Biochemist: The starting design is an 88-residue helical minibinder against EspC, an excreted virulence factor of the type VII ESX system from Lentzea.

Target: MSSFAVEVENLVDAAKVMETHIAGSFESVHHWIKGATEKENDAFYSGDGQGGRHLYDQVGDEWRVTADFMNRIAVDNAETMRLAAEALREIAQRYREADGQA

Starting binder: MKKSFASKFFSQILDNYEIIRGIAALASSSSSSDSESLVKPIKNDIKSKDRVIDLLAKSEDPEVKYLRKVLKKLIKELKEELKKLENN

Predicted starting complex, target first:
């Protein structure tokens, strides 16, 4: 068995890990951020004006901006992993073609 | 103390720590652990990135070597953040 065959198999396996398991980890981070945002909303709005100081309103707004930013990062990282997996498959395909041209 | 790509984003969240501290204080009135729910996804991400590095360890391809280097850097940063979460 040629070393190209082993490297191609490893490249394809790595691509699969990146696009499945690593992307799944970012989905879990996304769920955590959603849960934290729900708790933040309950904490600040369930005060019903009793604890309605300006500080709490500002804190809630800054948290939402940060949470939206972190969600976008999670989505971008998942997409980056999928693109990197495609790049690995393209490298593997080039090795297959180089091997098959004999 | 070296700043990293992931630590830089977590540092940005720490700059808004009053928001997170406020949420953490209110969440601590419950018996559930919010840090535990974040620990598992981070550990899984590290494990998966380690698996990719291992699969690609013997590649001589320069682009593959670069990817390994990027993944190693990300793992180092994620471990630093994980340590912070577990120490709290």
């Amino acid at each position: 068995m040629s070393s190209f065959a082993v490297e191609v198999e490893n490249l394809v396996d790595a691509a699969k890990v990146m696009e499945t398991h690593i992307a799944g980890s970012f989905e879990s981070v996304h769920h955590w951020i959603k849960g934290a945002t729900e708790k933040e909303n309950d904490a600040f709005y369930s005060g019903d004006g009793q604890g309605g100081r300006h500080l709490y309103d500002q804190v809630g707004d800054e948290w939402r901006v940060t949470a939206d930013f972190m969600n976008r990062i999670a989505v971008d990282n998942a997409e980056t992993m999928r693109l990197a997996a495609e790049a690995l498959r393209e490298i593997a395909q080039r090795y297959r073609e180089a091997d098959g041209q004999a | 103390m070296k700043k990293s790509f992931a630590s830089k984003f977590f540092s940005q969240i720490l700059d808004n720590y009053e928001i997170i501290r406020g949420i953490a204080a209110l969440a601590s009135s419950s018996s559930s652990s919010d840090s535990e729910s974040l620990v598992k996804p981070i550990k899984n991400d590290i494990k998966s990135k380690d698996r990719v590095i291992d699969l690609l360890a013997k590649s001589e391809d320069p682009e593959v070597k670069y990817l390994r280097k990027v993944l190693k850097k990300l793992i180092k940063e994620l471990k630093e953040e994980l340590k912070k979460l577990e120490n709290n």

How does it sit?

Structural biologist: All structures and binding effects here are computational predictions, not measurements. The binder lays its third helix along the target. Binder S37 and L38 meet target W32, while D45, S48, R51, V52, L55 and L56 follow the target's surface from S25 back to L11. Binder S59 and D61, in the next loop, hydrogen-bond to target E7 and Y95, and L67 in the fourth helix rests on target M18 and L88.

Biochemist: The first step changes binder F to K at position 10 and L to V at 55. Does it bind more tightly?

Structural biologist: No, predicted binding is far weaker. Binder L55 lay against target D13 and A14, while F10, in the first helix, had no stable partner. The variant cannot be placed reliably, so neither substitution can be singled out.

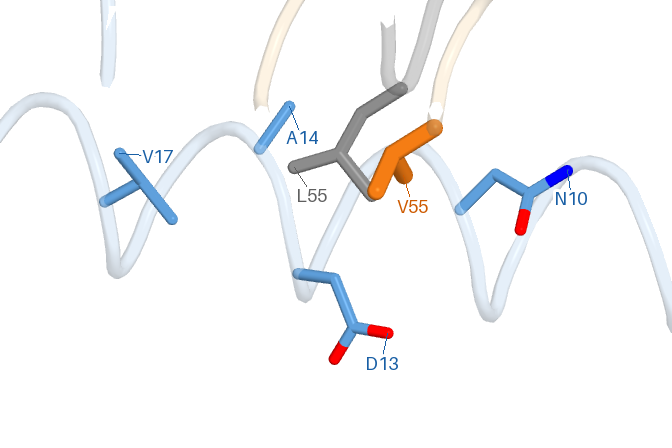
Binder L to V at 55 near target D13 and A14, with the old side chain gray, the new one orange and target residues blue. In every panel, a dashed line is a polar contact in that particular model; the text goes by what most predictions agree on, which may be fewer bonds.

Biochemist: Back on the starting design, would F to D at 9 with L to A at 55 be better or worse?

Structural biologist: Far worse in the prediction, again without a trustworthy pose. Binder F9 had no consistent contact. Alanine may be too short to cover target D13 and A14 as leucine did, though both shortenings of binder L55 come with a new charge in the first helix.

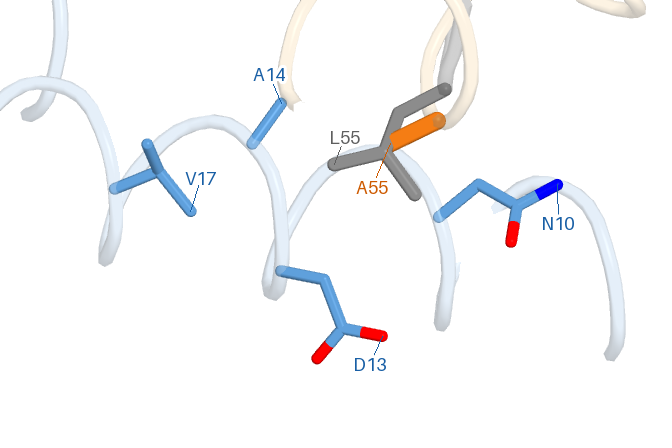
Binder L to A at 55, with target N10, D13, A14 and V17.

Biochemist: F to W at 9 and V to M at 52: gain, loss or wash?

Structural biologist: A predicted loss. Binder W9 reaches target T80, L83 and A84, and M52 keeps target V17 and M18 while adding I22. However, binder L56 leaves target L11. The larger side chains may shift the fit, but the added contacts alone don't explain the result.

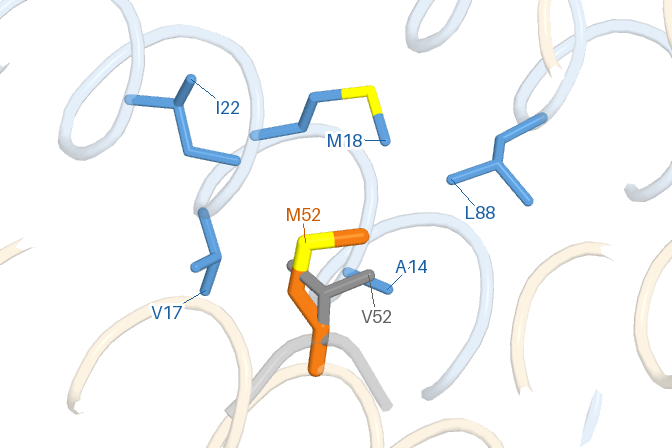
Binder V to M at 52, with target V17, M18 and I22.

Biochemist: Does R to K at 51 with L to S at 56 tighten binding?

Structural biologist: No, it is computed to be weaker. Lysine touches target V17 as arginine did, but serine only grazes target L11, where leucine covered L11 and A14. Binder S59 also loses its hydrogen bond to target E7. Lost hydrophobic packing seems the likelier cause.

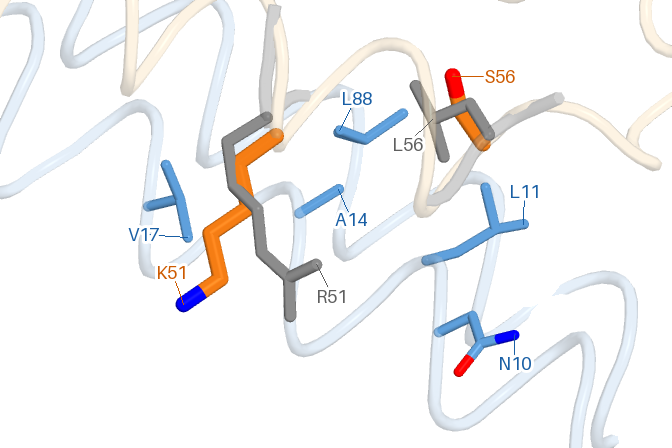
Binder L to S at 56 and R to K at 51, with target L11, A14 and V17.

Biochemist: Better or worse with I to W at 13, D to Y at 45 and D to W at 61?

Structural biologist: Much worse, as modelled, with no dependable placement. Binder I13 had no steady partner, D45 lay on target S25, and D61 hydrogen-bonded to target Y95. Bulky aromatics might crowd the interface, and tryptophan cannot accept a hydrogen bond as aspartate does.

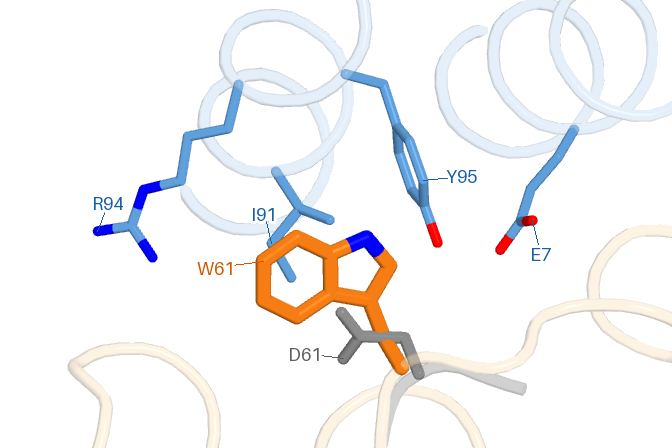
Binder D to W at 61, with target E7, R94 and Y95.

Biochemist: A quick check on F to H at 9 and D to H at 34: gain, loss or wash?

Structural biologist: A predicted wash, so the starting design stays. Binder H9 touches target L83. In the loop, D34 only brushed target W32, whereas H34 sits against target W32 and A36 and hydrogen-bonds to E40. Binder S37 loses its bond to target W32, perhaps offsetting that.

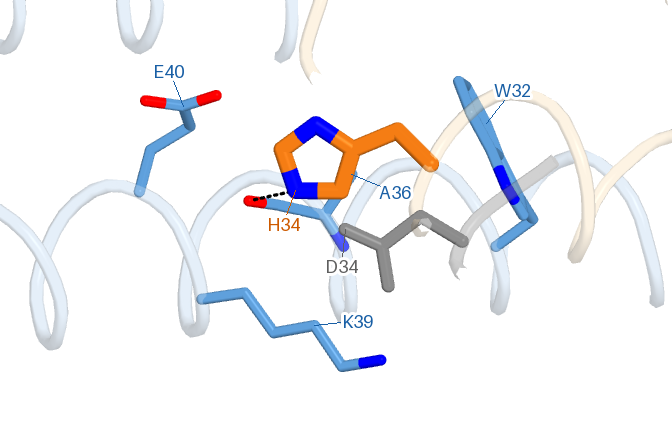
Binder D to H at 34, with target W32, A36 and E40.

Biochemist: Does P to I at 41 with K to S at 49 bind more tightly?

Structural biologist: Yes, it is predicted to, and both substitutions carry forward. In the third helix, binder P41 hardly reached target S25 and V29, while isoleucine settles against S25, S28 and V29. Binder position 49 stays marginal near target I22, and S37 loses its bond to target W32. Isoleucine plausibly fills the space and suits a helix better than proline, but its effect isn't isolated.

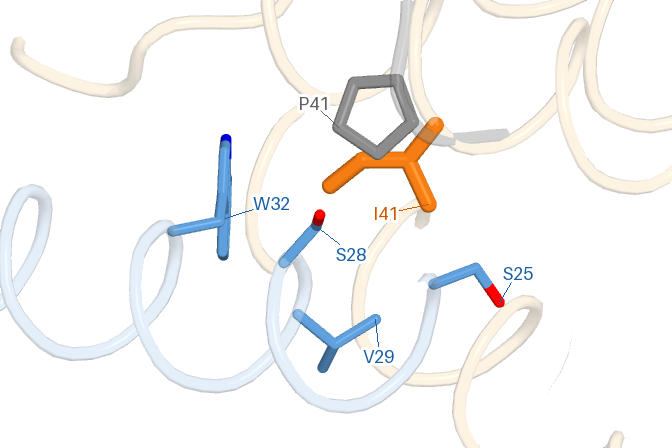
Binder P to I at 41, with target S25, S28 and V29.

Biochemist: Would F to T at 10, I to V at 23 and E to D at 60 be better or worse than this best design so far?

Structural biologist: Worse, by prediction. Binder F10 now lies on target A84, A87 and L88, and threonine gives up that hydrophobic patch, a plausible cost. Binder position 23, in the second helix, shifts from target V29 and W32 to W32 and I33. Position 60 loses a faint touch on target E7, and binder D61 loses its bond to target Y95.

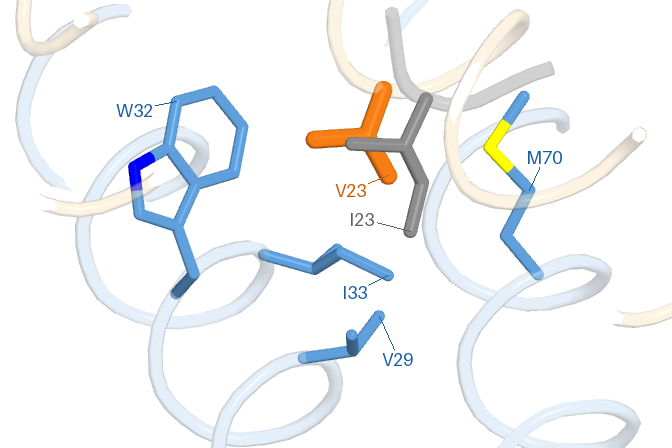
Binder I to V at 23, with target V29, W32 and I33.

Biochemist: N to Q at 16, Y to F at 17 and I to V at 19: gain, loss or wash?

Structural biologist: A computed wash, so none is kept. Binder Q16 retains target N77 and adds a hydrogen bond to T80. Position 19 moves from target M70 and I73 to I73 and A74, and position 17 has no steady contact either way. These conservative changes seem to trade comparable contacts.

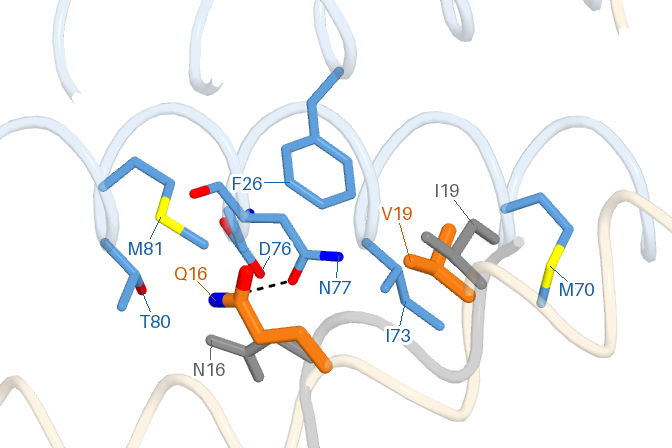
Binder N to Q at 16 and I to V at 19, with target M70, I73, N77 and T80.

Biochemist: Is binding tighter with F to L at 9, F to E at 10 and Y to E at 17?

Structural biologist: No, it is expected to weaken. Binder position 9 slides from target L83 and A84 to T80 and M81, and position 17 still lacks a partner. Glutamate at 10 abandons target A84, A87 and L88, a nonpolar surface that probably offers little to a charge.

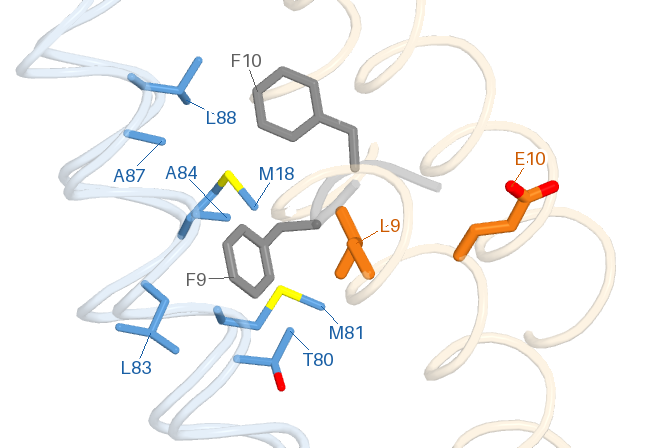
Binder F to L at 9 and F to E at 10, with target T80, M81, A84 and L88.

Biochemist: Would Q to F at 12, I to L at 23 and R to E at 51 do better or worse?

Structural biologist: Better in the prediction, making this the best design so far. Binder L23 keeps target V29 and exchanges W32 for M70, so leucine's shape may suit that hydrophobic spot. Binder F12 loses glutamine's faint touch on target T80, and E51 only skims target V17. Elsewhere, binder D45 and L74 gain target F26, and S48 gains target H21. The substitutions share the credit.

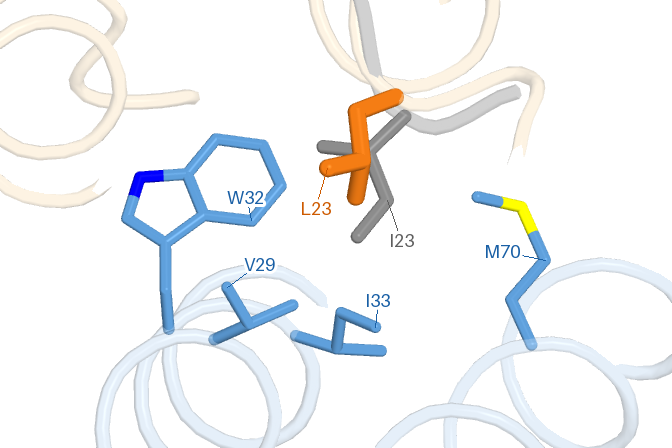
Binder I to L at 23, with target V29, W32 and M70.

Biochemist: Gain, loss or wash for F to M at 10, E to D at 51 and L to K at 67?

Structural biologist: A large predicted loss, with no reliable pose. Binder F10 covered target A84, A87, L88 and I91, L67 covered target M18 and L88, and binder E51 was peripheral. Removing the ring and adding a charge probably spoils the packing around target L88.

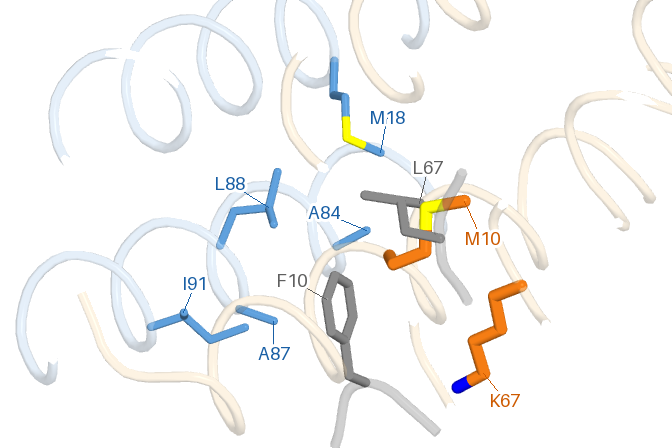
Binder F to M at 10 and L to K at 67, laid onto the earlier pose, with target M18, A87, L88 and I91.

Biochemist: Does S to T at 30 with S to Y at 49 bind more tightly?

Structural biologist: No, modelled binding is far weaker. Binder Y49 gains a firmer contact with target I22, but T30 loses the loop serine's hydrogen bond to target E40 and its contact with W63. Binder S29 also loses its bond to target W63. Either threonine's branch or tyrosine's bulk could be displacing that region.

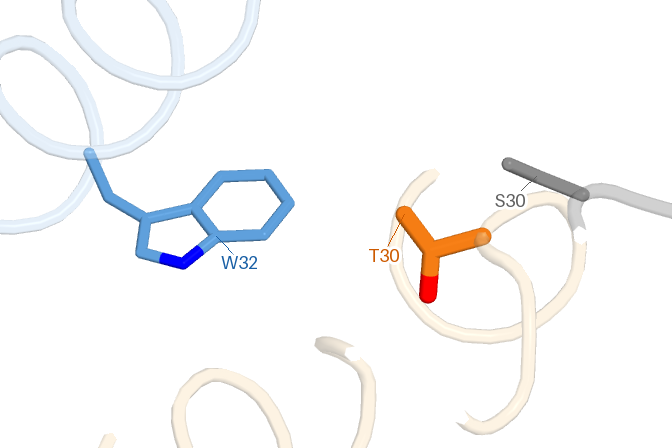
Binder S to T at 30 near target W32, with the old binder laid onto the new pose.

Biochemist: Better or worse with I to L at 13, L to W at 26 and D to I at 45?

Structural biologist: Worse, as computed. Binder position 13 loses target L83, while 45 keeps target S25 and F26. Binder L26 nestled among target I33, W63, A67 and M70, with a backbone hydrogen bond to W63. Tryptophan adds target W32 and A36 but loses M70 and that bond, and binder S29 and S30 lose their bonds too. The ring may be too large there.

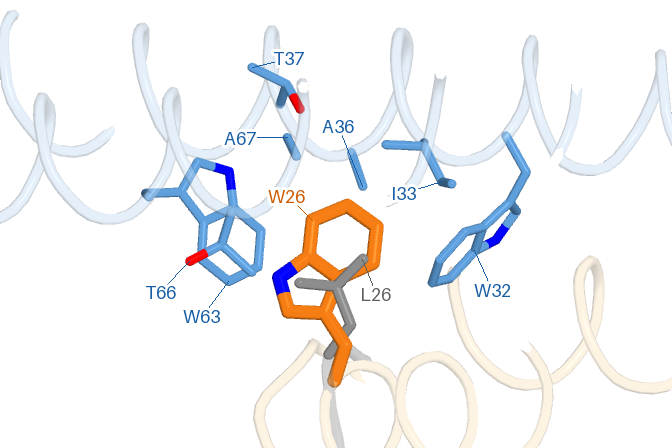
Binder L to W at 26, with target W32, I33, W63 and A67.

Biochemist: L to G at 26, L to T at 38 and L to E at 56: gain, loss or wash?

Structural biologist: A heavy predicted loss, and the pose is uncertain. Besides binder L26 in its pocket, this removes L38 from target W32 and L56 from target L11 and A14. Smaller or polar replacements probably strip hydrophobic support from both ends of the interface.

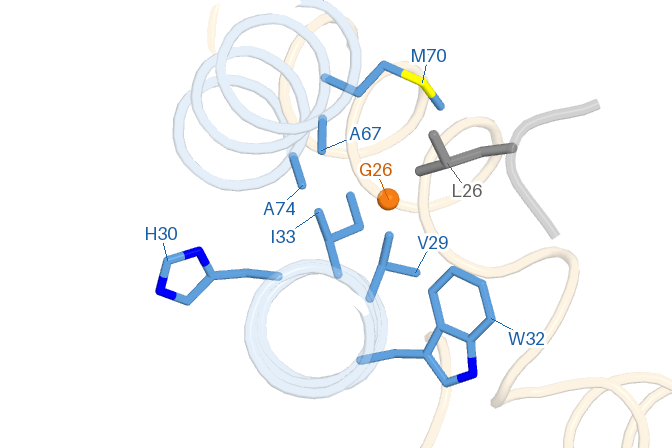
Binder L to G at 26, laid onto the earlier pose, with target I33, A67 and M70.

Biochemist: Do L to E at 26, D to E at 45 and S to I at 48 tighten binding?

Structural biologist: No, it is predicted to be far weaker, with no credible placement. Binder D45 lay on target S25 and F26, and S48 on target H21. Putting a charge in binder L26's nonpolar pocket is a likely cost, though the other substitutions may contribute.

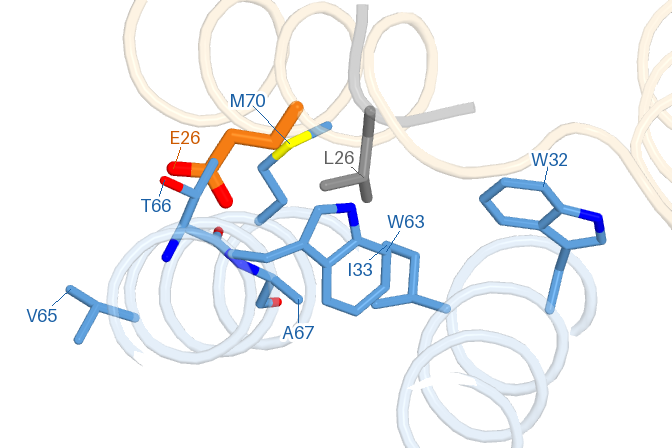
Binder L to E at 26, laid onto the earlier pose, with target I33, W63, A67 and M70.

Biochemist: Which design comes out best overall?

Structural biologist: The one carrying Q to F at 12, I to L at 23, P to I at 41, K to S at 49 and R to E at 51. It is predicted to bind far better than the start, with a confidently modelled interface.

Its sequence: MKKSFASKFFSFILDNYEIIRGLAALASSSSSSDSESLVKIIKNDIKSSDEVIDLLAKSEDPEVKYLRKVLKKLIKELKEELKKLENN

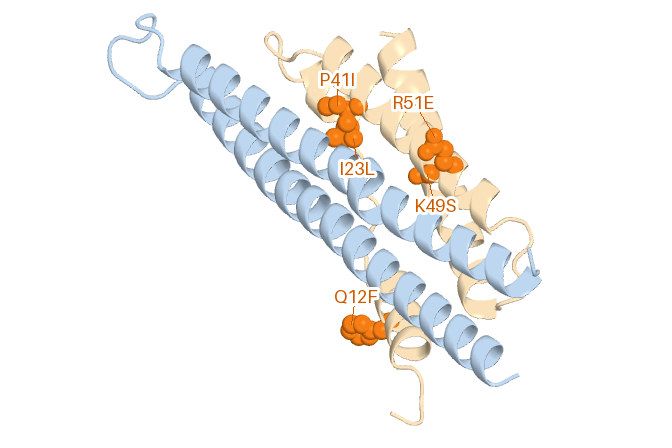
The final complex, with the target pale blue, the binder pale orange and side chains that differ from the start as orange spheres.

Biochemist: So what does this target want from a binder?

Structural biologist: The predictions favor well-fitted hydrophobic side chains across several helices. That means binder F10 on target A84, A87, L88 and I91, L23 on target V29 and M70, and L26 among target I33, W63, A67 and M70. Further along, it means binder L38 on target W32, I41 on target S25 and S28, V52, L55 and L56 around target A14, and L67 on target M18 and L88. Small polar residues at binder positions 29, 30, 59 and 61 supply hydrogen bonds to target W63, E40, E7 and Y95, respectively.

They disfavor shrinking or charging the hydrophobic anchors, especially binder positions 10, 26, 55 and 56, and adding bulk at 26, 52 or 61. Extra contacts alone don't ensure a better prediction. Because every step combines substitutions, each single-position preference remains an inference.